Biochemist: A loop glycine, flanked closely by aspartates and isoleucines, marks our site on this DUF86 domain-containing protein from Methanofollis.

The target sequence is: MHDRERISVILADIDRYCADLKEFQIRSTDDLHDKKTYYAVSMVLFSLLNRVIDLGSEMVMGAALGTPATYRDIFRLLENDGIIDRELNRALSSLVYYRNLLSHEYHTFDESDLMEILTRLPQISYFVQQVRAALR

The starting nanobody is: QVQLVESGGGLVQAGGSLRLSCAASGITISVSAMAWYRQDPGKQRALVARIHVSGSTKYDDSVKGRFTISRDNAKNTVHLQMNSLKPEDTAVYYCNARSLRDLRKYWGQGTQVTVSS

Modelled complex:
Amino acid sequence: MHDRERISVILADIDRYCADLKEFQIRSTDDLHDKKTYYAVSMVLFSLLNRVIDLGSEMVMGAALGTPATYRDIFRLLENDGIIDRELNRALSSLVYYRNLLSHEYHTFDESDLMEILTRLPQISYFVQQVRAALR
Amino acid sequence: QVQLVESGGGLVQAGGSLRLSCAASGITISVSAMAWYRQDPGKQRALVARIHVSGSTKYDDSVKGRFTISRDNAKNTVHLQMNSLKPEDTAVYYCNARSLRDLRKYWGQGTQVTVSS
Repeated sequence: MHDRERISVILADIDRYCADLKEFQIRSTDDLHDKKTYYAVSMVLFSLLNRVIDLGSEMVMGAALGTPATYRDIFRLLENDGIIDRELNRALSSLVYYRNLLSHEYHTFDESDLMEILTRLPQISYFVQQVRAALR
Repeated sequence: QVQLVESGGGLVQAGGSLRLSCAASGITISVSAMAWYRQDPGKQRALVARIHVSGSTKYDDSVKGRFTISRDNAKNTVHLQMNSLKPEDTAVYYCNARSLRDLRKYWGQGTQVTVSS
């Protein structure tokens, strides 16, 4: 990796946020009716999504793939070069949309949006595991 | 320290088959994107087939259905099975790796494939 120390910190943050989310045991929107739980999950997800974007950005820089014009360009550049496949690009790129909703609340962001983000956790874990295996 | 060594090229009649192999050392192919490229005289290298870390594959349209990329993680080797070969497939074929560890690209020395009419 271009900057192993920065990558390692990002990976550790992702692991911590994923562990926090697992501890909440969110299985359906019913589990998000409690306002404290809703906001705690929202904050952890926002932090997680920002770290995933940061990881992708570090990989674009390390592979010298140019300067992304948008956050979505990060994952497109990684796919075009073969670093990630199309399925992973689609999953990770969809996270940019939700990250923006969490940040700005343009719309009625709600429990169903949180559940959609949570369905991407396996793809986030896969992405992280691939990077960790490469660093070994 | 990273080395990619291609083998399996040669002369074959149209309609025949060849199996290219790429033996990797200094790099772990299970955490690398592996690919085969071809180069025609005076042209830039062009992607023929790629296998991602996930195992997903991508092929140039001209070789779909005829070529198959595969990998053997235990032997740290990538293969290109080339069936139904055409004279247009004549080129130097290169093994390529994009390592996730250092994000660098590595190239083999190339192997000549010649398909006669």

How do they meet?

Structural biologist: Every structure and outcome here is computed, with no affinity measurement behind it. Numbering runs sequentially along each chain, without an antibody scheme. The binder's A33, R50 and H52 surround that glycine, G82, while its S54 and S56 hydrogen-bond to target D85. In CDR3, R98 and K105 form salt bridges with target D81, and L100 and L103 lie against neighbouring target helices.

Biochemist: What do the binder mutations S30->D and R98->S do together?

Structural biologist: Predicted binding is far weaker than for the starting design, our incumbent. S30 in CDR1 has no steady contact, whereas R98 pairs with target D81 and touches I83. Serine's short reach is a plausible cause, but the mutant cannot be placed reliably.

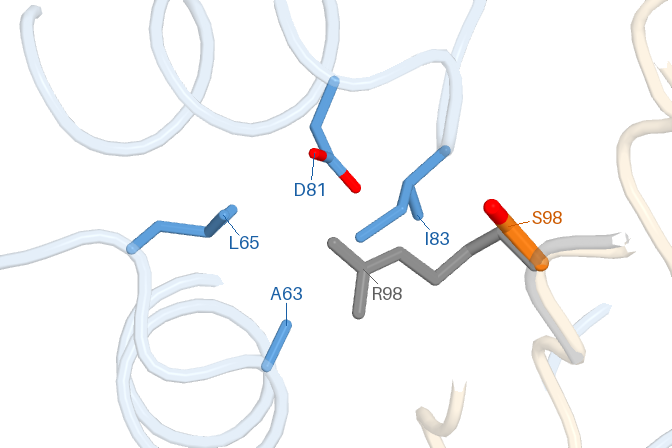
R98->S is overlaid on the earlier pose near target D81 and I83, with the old side chain gray, the new one orange and target residues blue. Throughout, dashed lines are the polar contacts of just the one model drawn; the text goes by what most predictions agree on, which may be fewer bonds.

Biochemist: And V31->L with R98->W?

Structural biologist: Predicted affinity falls sharply. V31 in CDR1 rests on target A133 and A134. Both replacements add bulk, and tryptophan gives up the salt bridge, but with no dependable pose I cannot separate their effects.

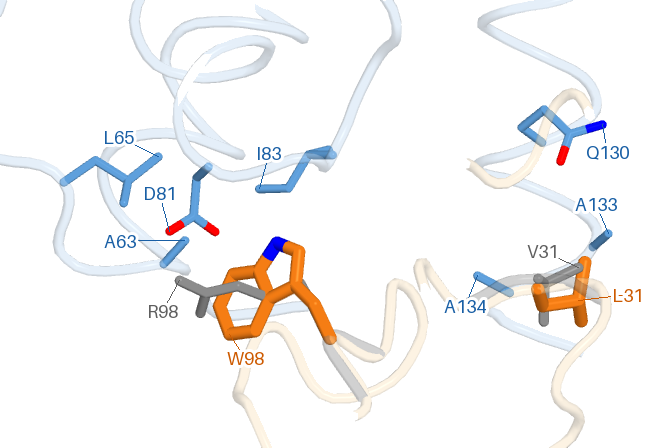
R98->W and V31->L are overlaid on the earlier pose near target D81, I83, A133 and A134.

Biochemist: How about S54->N with L100->W?

Structural biologist: That pair is predicted to be very harmful, and its binding mode is uncertain. Asparagine might disturb the CDR2 hydrogen bond to target D85, or tryptophan might be too large where leucine meets target Q130 and A134.

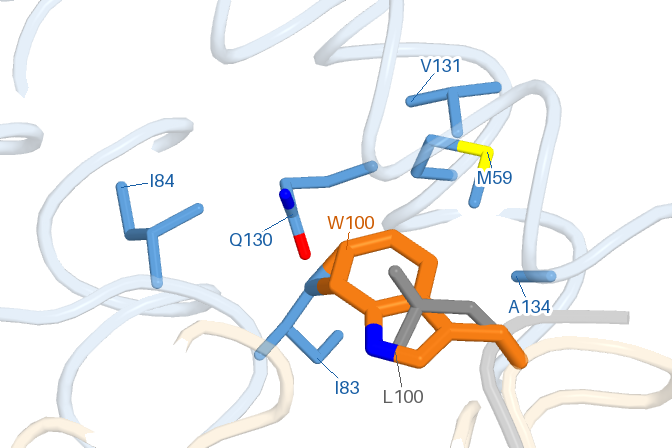
L100->W is shown with target I83, Q130 and A134.

Biochemist: What about V31->I with L103->F?

Structural biologist: Predicted binding is weaker. Binder L103 lies against target M1, M59, G62 and A63. Both mutations stay hydrophobic, so shape may be the problem, although no trustworthy pose shows where.

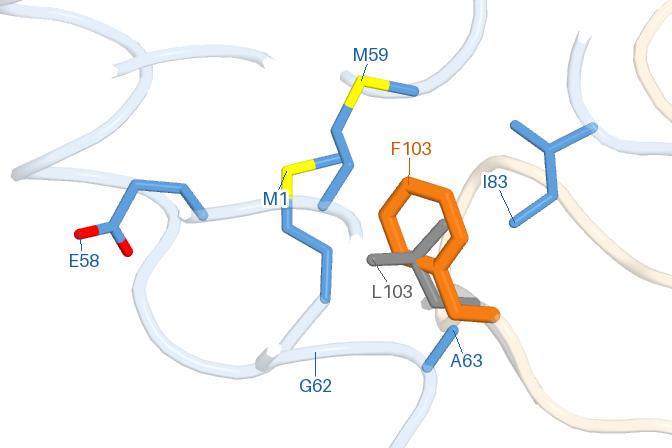
L103->F is shown with target M1, M59, G62 and A63.

Biochemist: And R98->V alone?

Structural biologist: Predicted affinity falls steeply. The mutant has no settled pose, but this time the loss belongs to one position. Valine cannot pair with target D81 and is probably too short to compensate through packing.

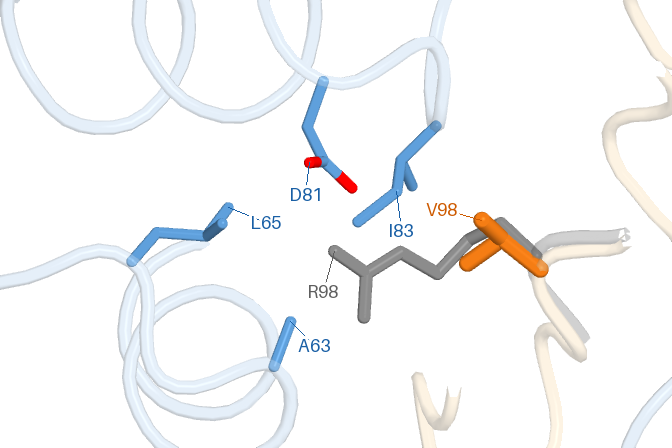
R98->V is overlaid on the earlier pose near target A63, L65, D81 and I83.

Biochemist: What happens with V31->M and H52->F?

Structural biologist: Predicted binding is stronger, and this mutant becomes the incumbent. M31 keeps the contacts with target A133 and A134. F52 in CDR2 retains target G82 and D85 and adds I84, which may suit a less polar ring. Binder R101 also no longer sits near the like charge of target R4. Neither mutation can take sole credit.

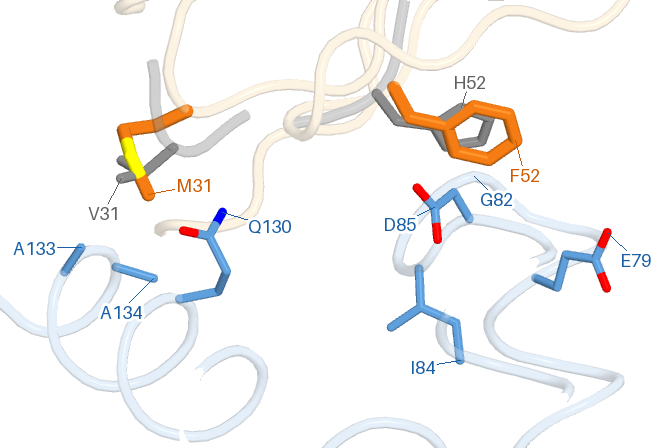
H52->F and V31->M are shown with target G82, I84, D85, A133 and A134.

Biochemist: How does S54->E fare?

Structural biologist: It is predicted to be very harmful. The serine hydrogen-bonds to target D85, and glutamate would put a negative charge beside that carboxylate. Repulsion is a reasonable inference, though the new contacts are unresolved.

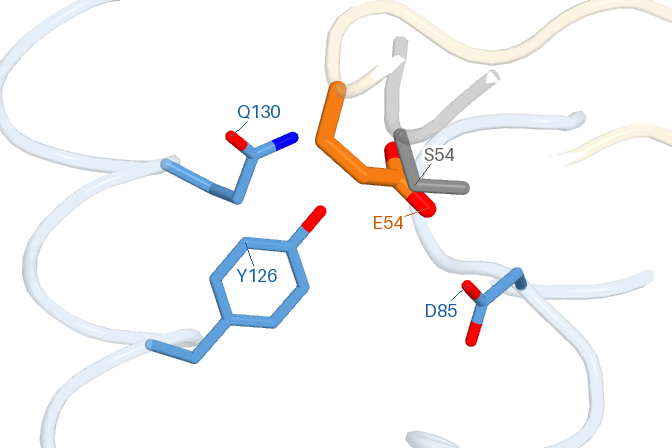
S54->E is shown with target D85, Y126 and Q130.

Biochemist: And F52->H with V53->A?

Structural biologist: Predicted binding is much weaker, with no reliable pose. Restoring histidine may forfeit the contact with target I84. Binder V53 only grazes target Q130, yet it might support the shape of CDR2, so either mutation could matter.

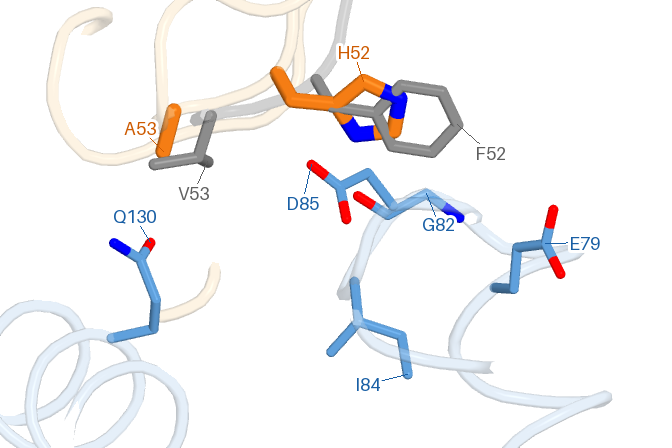
F52->H and V53->A are shown with target G82, I84, D85 and Q130.

Biochemist: What does A33->V do?

Structural biologist: Predicted affinity falls a long way. This CDR1 alanine sits against target G82, whose lack of a side chain lets the proteins approach closely. A branched valine may not fit, though the mutant's placement is too uncertain to confirm that.

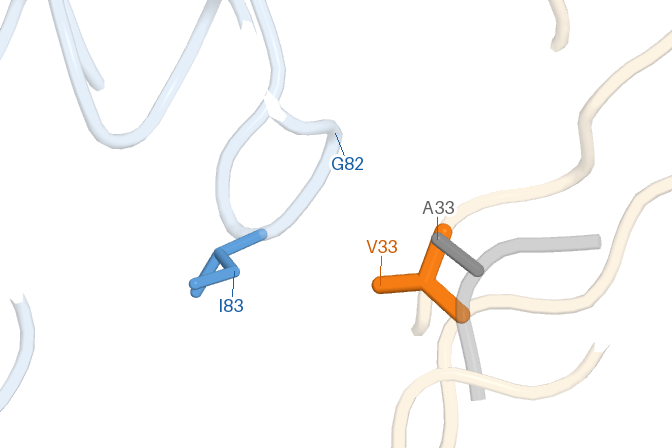
A33->V is shown with target G82 and I83.

Biochemist: And A33->G with K105->R?

Structural biologist: The pair is predicted to be helpful, and both join the incumbent. G33 only brushes target G82, while R105 keeps the salt bridge to D81. Binder R50 and R101 gain hydrogen bonds to the target backbone at D81 and A134, respectively. The loops may settle better, but the two contributions are not separable.

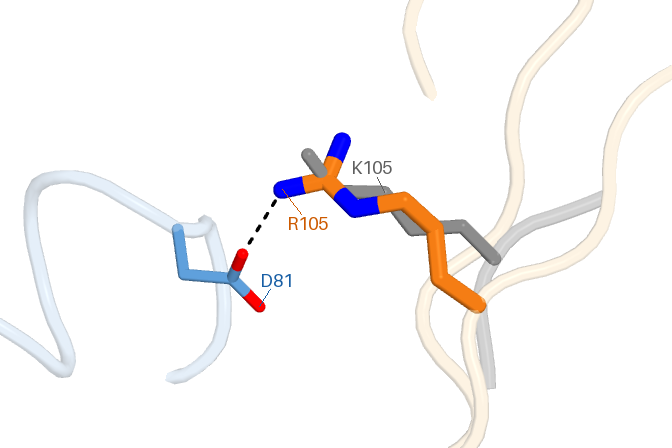
K105->R is shown with target D81.

Biochemist: What about L100->F with L103->R?

Structural biologist: Predicted binding is far weaker, and no clear pose emerges. Phenylalanine adds bulk near target Q130 and A134, while arginine brings charge to the nonpolar patch of target M59, G62 and A63. Either could be costly.

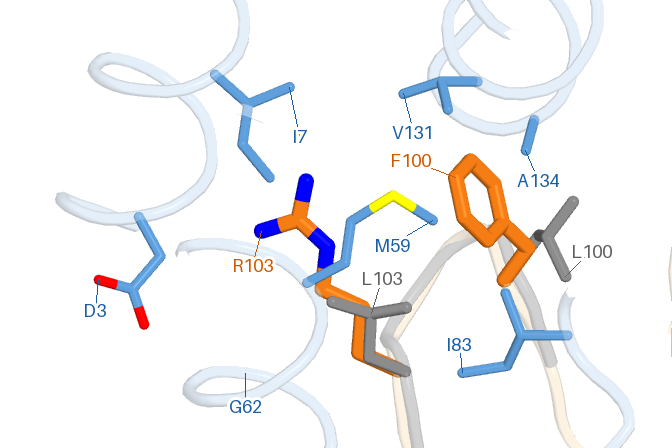
L103->R and L100->F are overlaid on the earlier pose near target M59, G62, I83 and A134.

Biochemist: And L100->M alone?

Structural biologist: Predicted affinity falls sharply. Methionine contacts target M59 and I83 in place of Q130 and A134, and binder R101 loses its contact with A134 too. Leucine therefore seems to hold CDR3 against that helix.

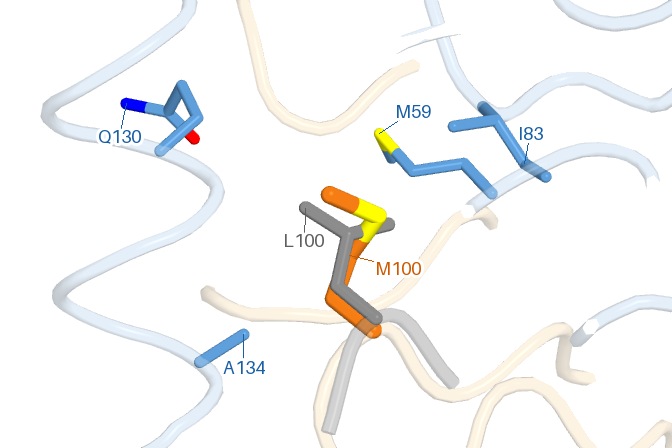
L100->M is shown with target M59, I83, Q130 and A134.

Biochemist: How do G33->P and L103->R fare?

Structural biologist: Together they are predicted to be very harmful. Proline could distort the binder backbone near target G82, and arginine again replaces a leucine facing target M59. Without a credible pose or either single mutant, the cause stays open.

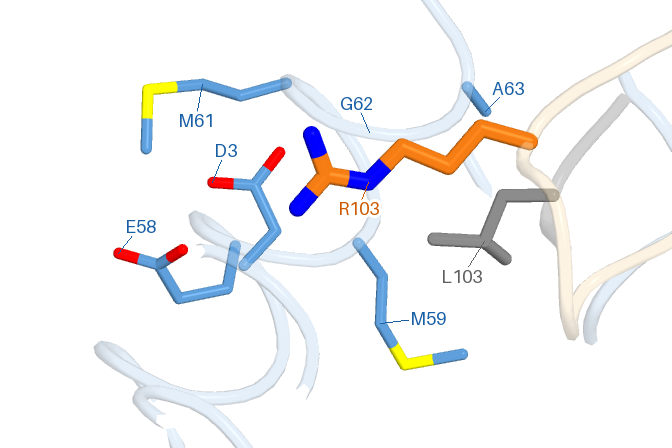
L103->R is overlaid on the earlier pose near target M59, G62 and A63.

Biochemist: What does R98->H do?

Structural biologist: Predicted binding is much weaker. Histidine is shorter and mostly neutral, so it probably loses the salt bridge to target D81 while offering little nonpolar surface to I83. Its own contacts cannot be assigned.

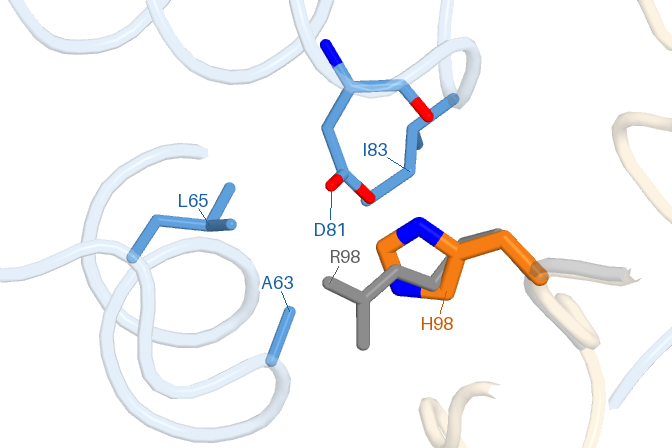
R98->H is overlaid on the earlier pose near target A63, L65, D81 and I83.

Biochemist: And R98->F?

Structural biologist: Predicted affinity rises, making this the incumbent. F98 loses the salt bridge but still touches target D81 and I83, and adds A63 and L65. Binder M31, R50 and F52 gain packing against target Q130, D81 and E79, respectively, although R50 and R101 lose hydrogen bonds to the target backbone.

So charge is dispensable here. Phenylalanine seems to fill a hydrophobic recess for which serine and valine may be too small, histidine too polar and tryptophan too large. Serine and tryptophan came with other mutations, so those readings are less secure.

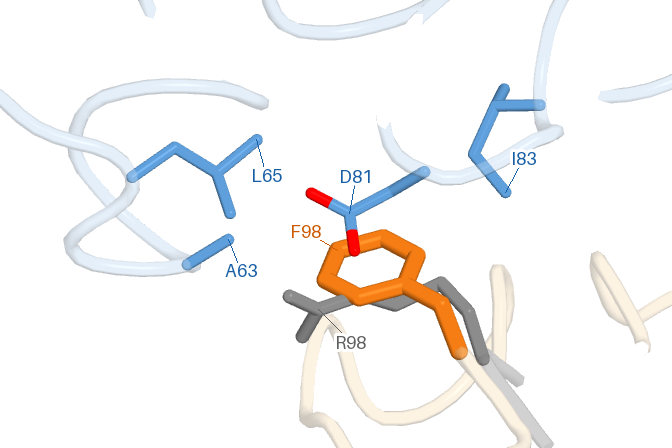
R98->F is shown with target A63, L65, D81 and I83.

Biochemist: What about F52->S with S56->N?

Structural biologist: Predicted binding is far weaker. Serine removes the ring lying across target E79, G82, I84 and D85, and asparagine may upset the hydrogen bond from binder S56 to D85. No firm pose distinguishes these explanations.

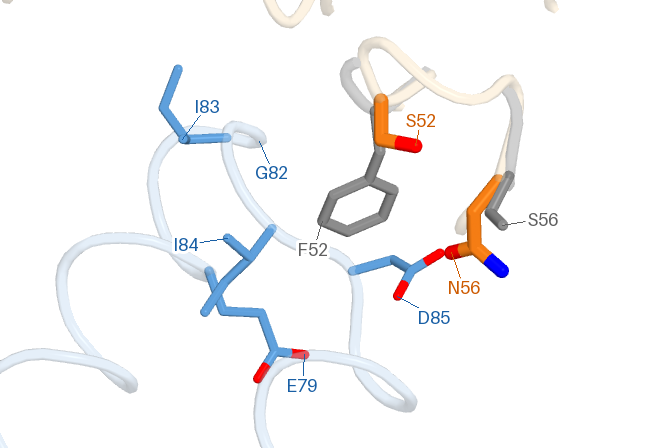
F52->S and S56->N are overlaid on the earlier pose near target E79, G82, I84 and D85.

Biochemist: Which design is best overall?

Structural biologist: The one carrying V31->M, A33->G, H52->F, R98->F and K105->R. Its predicted binding is far stronger than the starting design's, and its interface is modelled with confidence.

Its sequence is: QVQLVESGGGLVQAGGSLRLSCAASGITISMSGMAWYRQDPGKQRALVARIFVSGSTKYDDSVKGRFTISRDNAKNTVHLQMNSLKPEDTAVYYCNAFSLRDLRRYWGQGTQVTVSS

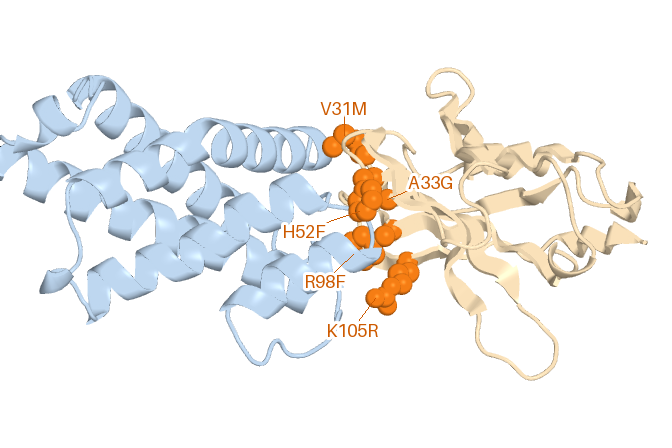
The final complex shows the target in pale blue and the binder in pale orange, with side chains that differ from the start as orange spheres.

Biochemist: So what does this target want from a binder?

Structural biologist: The predictions favor closely fitted hydrophobic side chains around the target's G82 loop: binder F52 against G82 and I84, and F98 against A63, L65 and I83. On the helices, they favor binder L100 at target Q130 and A134, and L103 at M59, G62 and A63. Binder M31 fits beside target A133, though its individual benefit is untested. The target's aspartates take polar partners: binder S54 and S56 for D85, and a positive residue at 105 for D81.

They also favor keeping binder position 33 tiny, and avoiding an acid at 54, valine or histidine at 98, and methionine at 100. Aromatics at 100 or 103 and arginine at 103 look unfavorable too, although that evidence comes only from paired mutations.